A surface made of aromatic rings, prolines and short aliphatic side chains poses a problem of fit: a binder must cover the nonpolar groups while satisfying the polar atoms among them. Here that surface belonged to a cupredoxin domain-containing protein from Alicyclobacillaceae, and the binder was a nanobody. All structures and outcomes were computed, and none was confirmed by experiment.

Target sequence: MLEIGLASVFSMSLATIGIWPIGGIPLQANDATSVQIVLRDATIRPAIIQATRSQPLHLHIVNEGGKVHNFVVPAFYVFTSNLPPGTSTDVSFSPEKSGAFPFYSDAGGQPEAGLRGVLRVSPPEHSSK

Starting nanobody: QVQLQESGGGSVQAGGSLTLSCAASGYTSDDNAFGWFRQAPGKENEGVAAIRLLRGIPTYADSVKGRFTISRDNAKDTVYLRMNSLKPEDTAIYYCASIQLDKELNELYYYWGQGTQVTVSS

Co-folded model of the target and the binder:
Amino acid sequence: MLEIGLASVFSMSLATIGIWPIGGIPLQANDATSVQIVLRDATIRPAIIQATRSQPLHLHIVNEGGKVHNFVVPAFYVFTSNLPPGTSTDVSFSPEKSGAFPFYSDAGGQPEAGLRGVLRVSPPEHSSK
Amino acid sequence: QVQLQESGGGSVQAGGSLTLSCAASGYTSDDNAFGWFRQAPGKENEGVAAIRLLRGIPTYADSVKGRFTISRDNAKDTVYLRMNSLKPEDTAIYYCASIQLDKELNELYYYWGQGTQVTVSS
Repeated sequence: MLEIGLASVFSMSLATIGIWPIGGIPLQANDATSVQIVLRDATIRPAIIQATRSQPLHLHIVNEGGKVHNFVVPAFYVFTSNLPPGTSTDVSFSPEKSGAFPFYSDAGGQPEAGLRGVLRVSPPEHSSK
Repeated sequence: QVQLQESGGGSVQAGGSLTLSCAASGYTSDDNAFGWFRQAPGKENEGVAAIRLLRGIPTYADSVKGRFTISRDNAKDTVYLRMNSLKPEDTAIYYCASIQLDKELNELYYYWGQGTQVTVSS
């Protein structure tokens, strides 16, 4: 199982939990986003994953194809073990930069045709002045 | 030219400990990772542990959490895997890898060592 890489997950904003703008809107980091990823022999679904910078993203990845696949987000050094057909794994990480970042399966040593998509990371909703 | 040389493999009885070392040179990215991977006979290559250069936060496969520790020597280009509480299912060839982002292709490239055998007897 390849849940190694740089996908360590921080489950919460540690900044000022129980800390509160007096008289303002309670500032709470967004809850972790959880997404189910389905790998098939020619596709990854969903092809677009939404996330927020610095907030945990939890991926439950299921291989419903007939071949071995994996899941890689290169910009964040996230990668899974190869997944035999019918198996699943969980990966969690907090993206540290905003933008649009490809993901793919590269089981067998090269990115697999059709098994790709985009991780869109938005800046956090933040009350910075 | 990335060059990686593993050492520290060997045989140990179940419950024992080993520390693997990987001397690394030739990497030029200011953002990369190092990883340990293993392949047991008849099984797929599996990632064991990794540590990213810039963030330094290690990650681990579920099967080794709490037993294995990856670390990097700040003064040397050396990555370690300390393996405690070894089990027979940890028997494998262990490979060090340098994991680098190709920003033009948005792909991870893996540069592999030759591997070192770890054998854990019941």

Numbering runs sequentially along each chain, without an antibody scheme. Mutations were always made in the best nanobody so far, called the parent.

## Round 1

Thr59→Gln was paired with Leu108→Trp. Thr59 in CDR2 had no persistent partner, whereas Leu108 in CDR3 lay against target Val72, Pro74 and Tyr77 and formed a backbone hydrogen bond with target Tyr104. Predicted affinity decreased sharply. No reliable binding mode emerged, possibly because the indole was too large for the leucine's site.

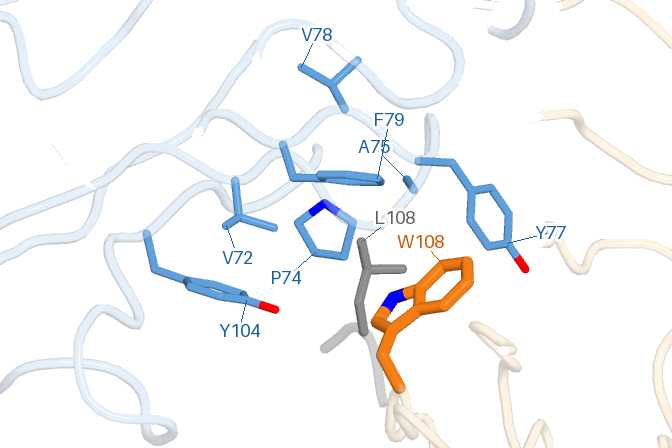
Leu108→Trp overlaid on the parent's pose, with the old side chain gray, the new one orange, and target residues including Val72, Pro74 and Tyr77 blue. These views use one predicted model apiece and draw its polar contacts as dashes; the text follows the consensus of the predictions, so the two can differ.

## Round 2

Asn32→Gly altered a CDR1 residue that grazed target Tyr77, and Tyr109→Lys a CDR3 residue without lasting contact. The pair was predicted to boost binding greatly, and the variant became the parent.

Neither position gained a contact, but the nanobody shifted. Its Tyr110 acquired a hydrogen bond to target Asp106, its Ala33 and Ile99 left target Tyr77, and its Arg52 lost a salt bridge to target Glu96. Glycine's backbone freedom may have allowed the move, although the two mutations were not separated.

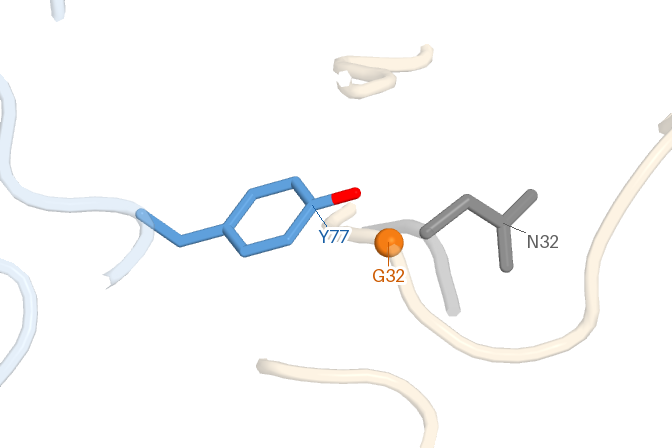
Asn32→Gly beside target Tyr77.

## Round 3

Gly32→Asp, at the edge of target Tyr77, accompanied Glu107→Asp, which shortened a CDR3 side chain resting on target Tyr104 and Pro111. Predicted affinity was much lower. The complex could not be modelled with confidence; a less flexible CDR1 or a shorter reach at 107 could have been responsible.

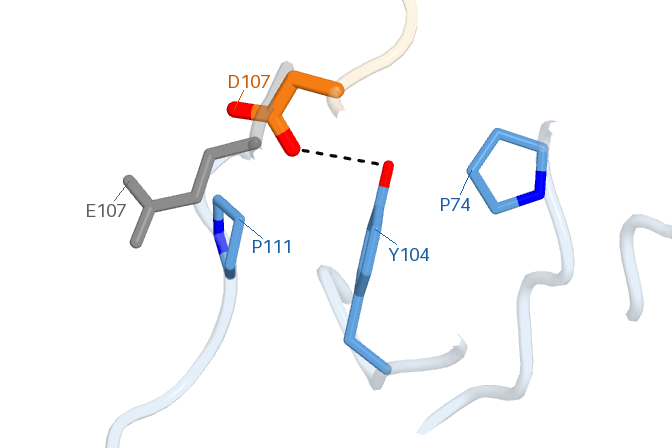
Glu107→Asp near target Pro74, Tyr104 and Pro111.

## Round 4

Asp31→Thr and Tyr110→Phe changed two hydrogen-bonding residues: Asp31 in CDR1 had a backbone bond with target Tyr77, and Tyr110 in CDR3 bonded to target Asp106. Together they were predicted to diminish binding greatly. The nanobody docked differently, with Thr31 on target Ser81 and Phe110 on target Tyr77. Removing the tyrosine hydroxyl plausibly released a polar anchor, though Thr31 may also have contributed.

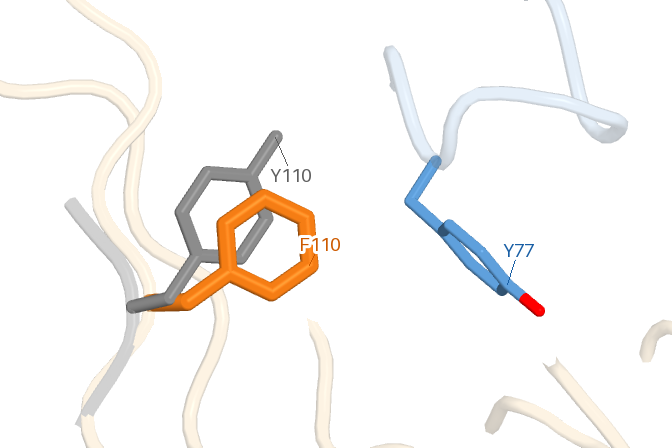
Tyr110→Phe beside target Tyr77, with the parent overlaid on the new pose.

## Round 5

Arg55→Pro replaced a CDR2 residue with no regular partner. Leu108→Gly removed a side chain that now touched target Phe79 as well as Val72, Pro74 and Tyr77. A large decrease in predicted affinity followed, with no dependable pose. Glycine would leave this hydrophobic patch uncovered, and proline might also have distorted CDR2.

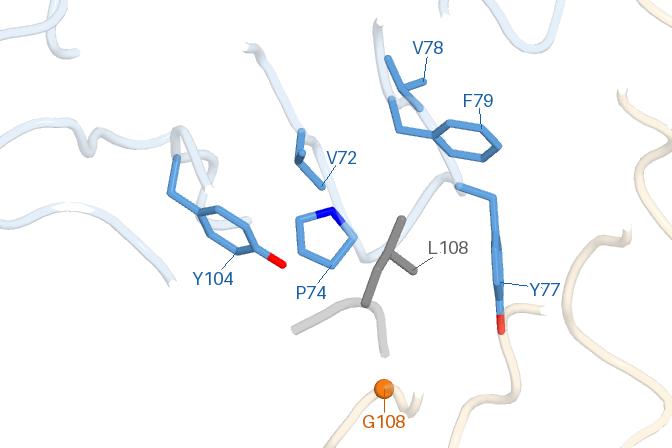
Leu108→Gly on the parent's pose, near target Val72, Pro74, Tyr77 and Phe79.

## Round 6

Leu108→Ser and Tyr110→Val replaced the residues facing the target's hydrophobic patch and its Asp106, respectively. Predicted affinity was far below the parent's. The placement was uncertain, but serine offers little nonpolar surface and a valine side chain cannot hydrogen-bond, so both interactions probably suffered.

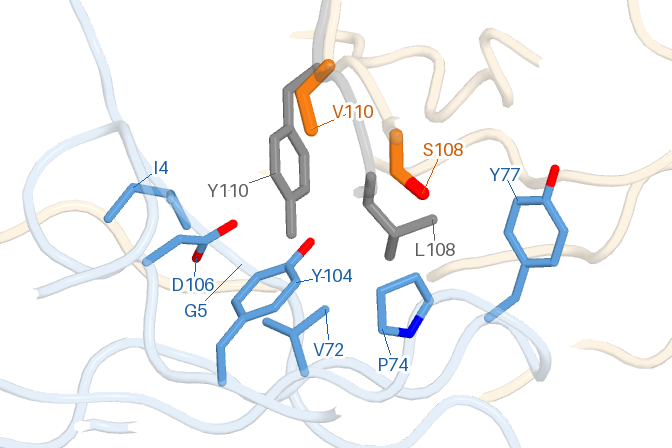
Leu108→Ser and Tyr110→Val on the parent's pose, near target Val72, Tyr77 and Asp106.

## Round 7

The same positions, with the same target partners, received Leu108→Lys and Tyr110→Asn. These were predicted to diminish binding severely, and no convincing complex resulted. Burying a charged amine among nonpolar groups is costly, and asparagine may have been too short to reach target Asp106.

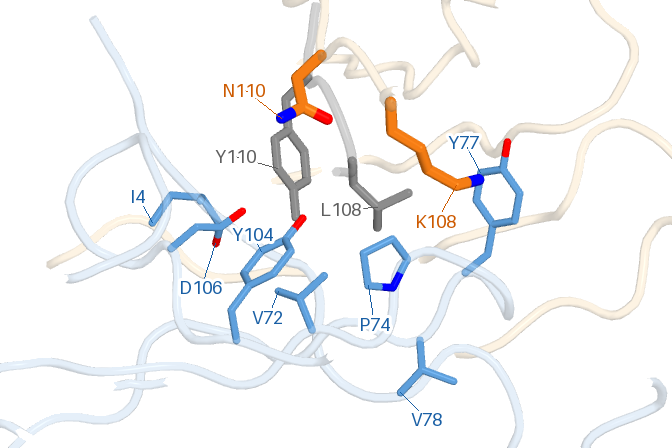
Leu108→Lys and Tyr110→Asn on the parent's pose, near target Pro74, Tyr77 and Asp106.

## Round 8

Gly32→Asp was combined with Arg52→Glu in CDR2. The glycine only brushed target Tyr77, while the arginine lay against it. Predicted affinity decreased steeply. In a shifted pose, Asp32 still skimmed that ring and binder Ile99 regained it, but Glu52 had no stable partner. Arginine's flat, cationic head may suit an aromatic neighbour better than a carboxylate does.

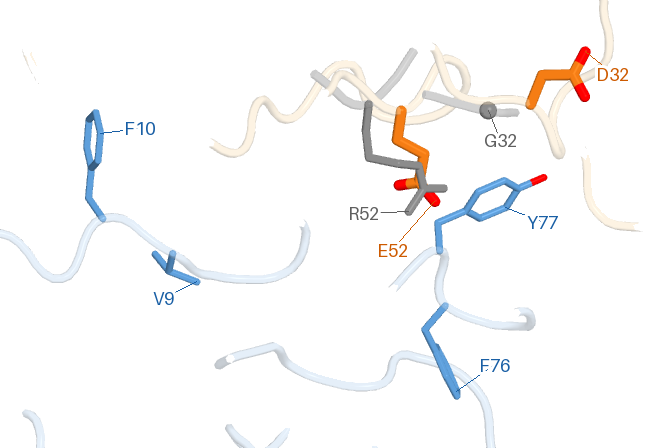
Arg52→Glu and Gly32→Asp near target Phe10, Phe76 and Tyr77.

## Round 9

Gly32→Val and Glu107→Trp added bulk where the parent grazed target Tyr77 and leaned on target Tyr104 and Pro111. The variant had much lower predicted affinity. Both new residues kept those partners, yet the nanobody moved and its Tyr110 lost the bond to target Asp106. The extra volume may therefore have acted indirectly, by displacing the binder.

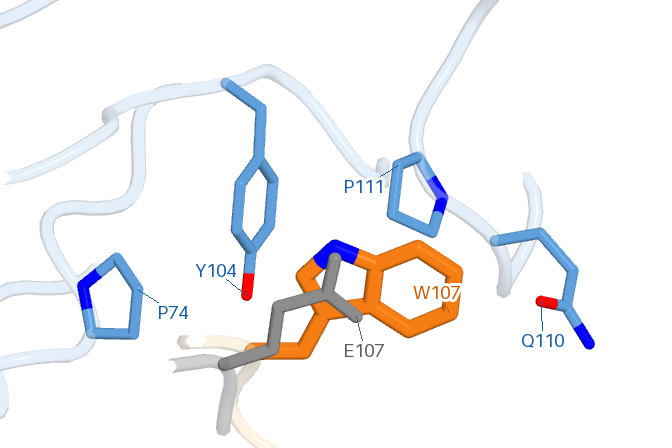
Glu107→Trp near target Tyr104 and Pro111, with the parent overlaid on the new pose.

## Round 10

Asn106→Glu and Glu107→Ile changed CDR3 neighbours, the first touching target Pro102 and the second target Tyr104 and Pro111. Predicted affinity increased, and both mutations were carried forward. Glu106 stayed on target Pro102, while Ile107 retained only target Tyr104. Isoleucine may be a better nonpolar match for that ring, but moving the negative charge along the loop could equally have helped.

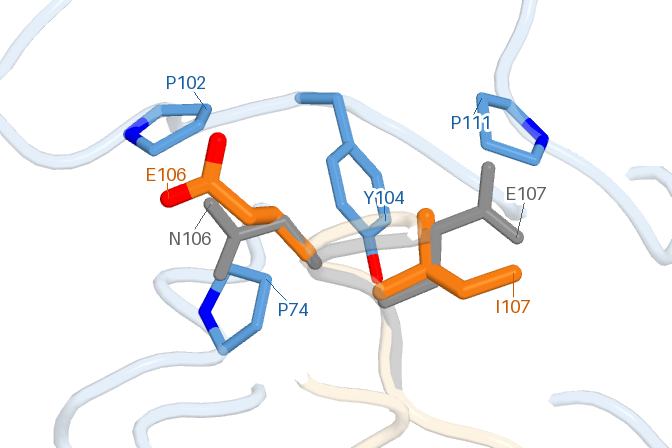
Glu107→Ile and Asn106→Glu near target Pro102, Tyr104 and Pro111.

## Round 11

Ile99→Ser came with Leu108→Tyr. In the new parent, Ile99 of CDR3 contacted target Tyr77 and Phe79, both part of the patch under binder Leu108. The mutations were predicted to diminish binding markedly. No trustworthy pose was found, perhaps because serine covered too little of the rings or tyrosine crowded them.

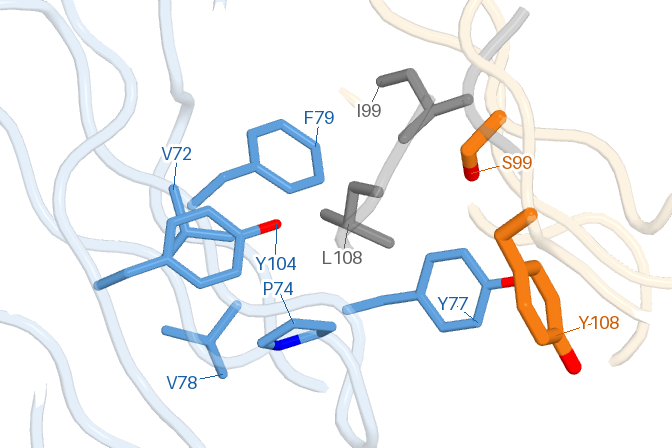
Leu108→Tyr and Ile99→Ser on the parent's pose, near target Tyr77 and Phe79.

## Round 12

Ile57→Asp and Thr59→Lys introduced charges into CDR2. Ile57 lacked a consistent contact, but Thr59 now hydrogen-bonded to target Ser8. Predicted affinity was far lower and the binding mode unresolved. Lysine may have been too long to reproduce threonine's bond; the contacts offered no explanation at position 57.

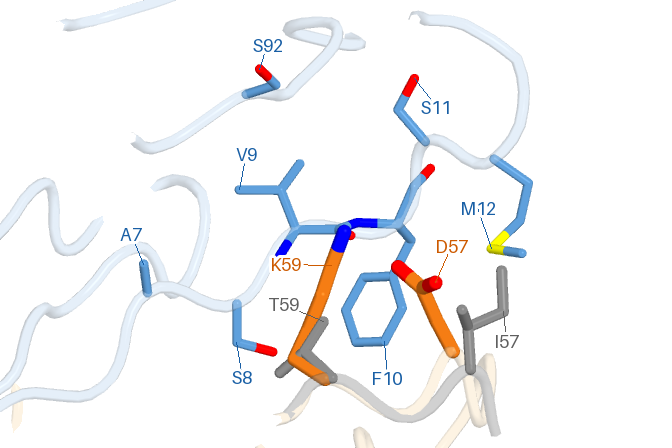
Thr59→Lys and Ile57→Asp on the parent's pose, near target Ser8, Val9 and Phe10.

## Round 13

Ile107→Met, on target Tyr104, and Leu108→Ile, on the hydrophobic patch, kept both positions nonpolar. Predicted affinity decreased greatly. The pose shifted, taking Met107 to target Pro111 and binder Ala50 off target Phe79. Ile108 kept target Pro74, Phe79 and the backbone bond with Tyr104, but lost Val72 and Tyr77. Isoleucine branches nearer the backbone than leucine, which suggested that shape mattered alongside hydrophobicity.

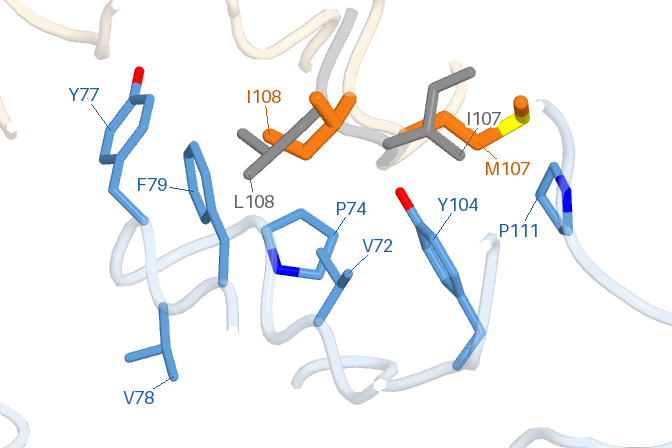
Leu108→Ile and Ile107→Met near target Val72, Tyr77, Tyr104 and Pro111.

## Round 14

Asp31→Tyr and Gly32→Tyr placed two rings in CDR1, where the aspartate had a backbone bond with target Tyr77 and the glycine made marginal contact with it. This was predicted to diminish binding substantially. The nanobody found no well-defined position, conceivably because the loop could not accommodate such bulk.

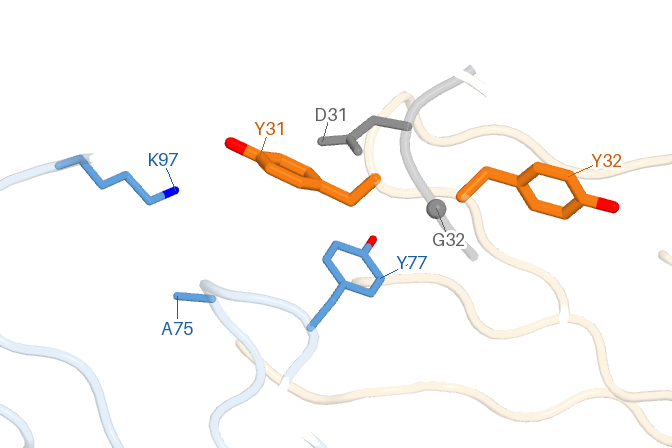
Asp31→Tyr and Gly32→Tyr on the parent's pose, near target Ala75, Tyr77 and Lys97.

## Round 15

Arg52→Tyr and Ile99→Gln replaced two residues lying against target Tyr77, with Ile99 also reaching target Phe79. Much lower predicted affinity resulted, without a credible pose. A polar amide probably suited these rings poorly, and tyrosine lacked arginine's charge and flexibility.

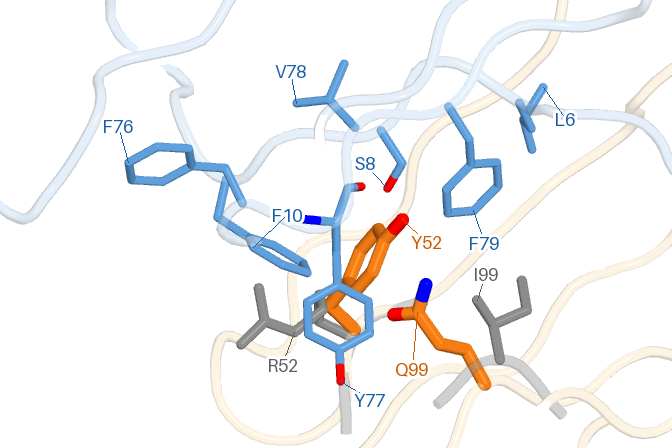
Arg52→Tyr and Ile99→Gln on the parent's pose, near target Phe76, Tyr77 and Phe79.

## Round 16

Arg52→Asp reversed a charge beside target Tyr77, and Glu106→Leu removed one beside target Pro102. Predicted affinity decreased sharply, and new contacts could not be assigned reliably. As in rounds 8 and 15, losing the arginine's packing was a plausible cause, though it was never tested alone.

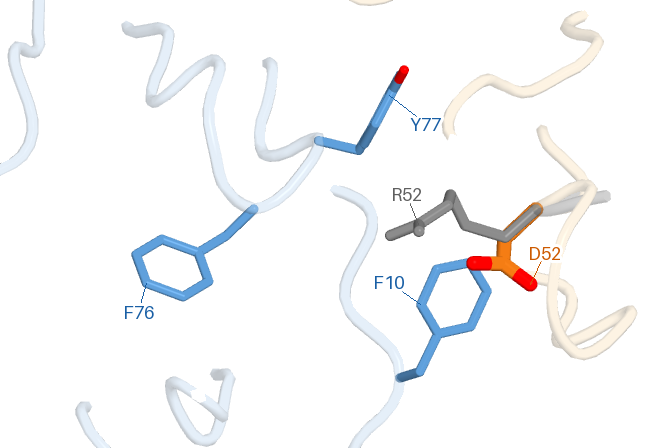
Arg52→Asp on the parent's pose, near target Phe10, Phe76 and Tyr77.

## Round 17

Glu106→Asp shortened the binder residue on target Pro102, while Tyr110→Leu replaced the hydrogen-bond partner of the target's own Asp106. The pair was predicted to diminish binding greatly. The geometry remained uncertain, but leucine, like the other replacements at 110, lacked the far-reaching hydroxyl that the bond presumably required.

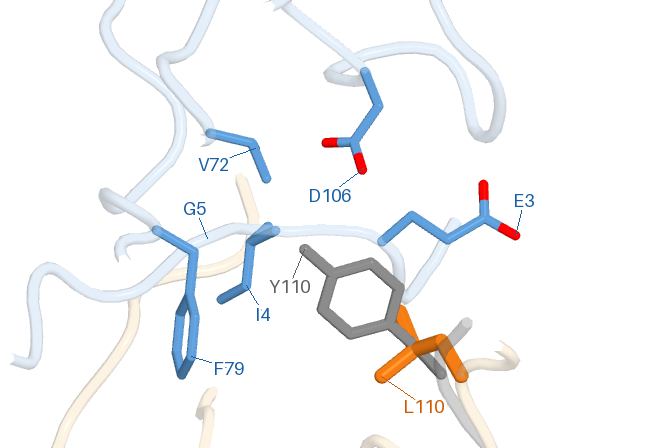
Tyr110→Leu on the parent's pose, near target Ile4, Gly5 and Asp106.

## What the predictions favored

The best design came from round 10 and carried Asn32→Gly, Asn106→Glu, Glu107→Ile and Tyr109→Lys. Its interface was modelled with confidence, and its predicted affinity was far higher than that of the starting nanobody.

Final nanobody: QVQLQESGGGSVQAGGSLTLSCAASGYTSDDGAFGWFRQAPGKENEGVAAIRLLRGIPTYADSVKGRFTISRDNAKDTVYLRMNSLKPEDTAIYYCASIQLDKELEILKYYWGQGTQVTVSS

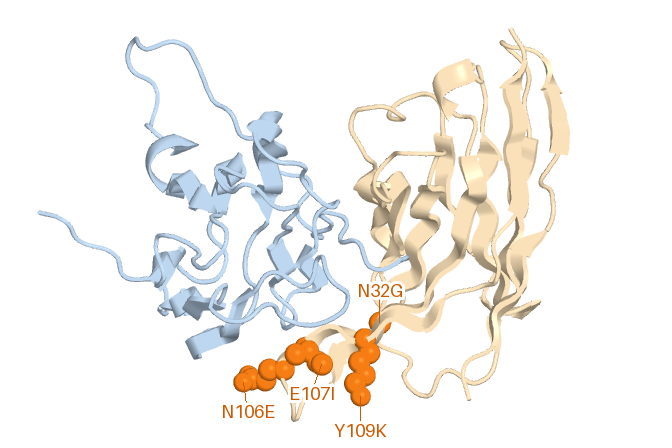
The final complex, with the target pale blue, the binder pale orange, and side chains that differ from the start as orange spheres.

The modelled interface centred on target Tyr77 and its hydrophobic neighbours. Binder Ala50, Arg52, Ile99, Leu101 and Leu108 covered this patch, while binder Asp31 and Leu101 formed backbone hydrogen bonds with that tyrosine. Framework residues extended the footprint: Phe37, Asn45, Tyr95 and Trp112 met the target's N-terminal segment, and Glu44 and Gly47 bonded to target Asn82 and Ser81, respectively.

In the binder, the predictions favored leucine at 108 and isoleucine at 99 for nonpolar packing, arginine at 52 against target Tyr77, and glycine at 32. They also favored Tyr110 and Thr59 as hydrogen-bond partners for target Asp106 and Ser8, and Glu106 with Ile107 over target Pro102 and Tyr104. They disfavored any tested change of size, branching or polarity at 108, polar residues at 99, acids at 52, added bulk at 32, and loss of the hydroxyl at 110. Because every round changed two residues, these single-position preferences remain inferences.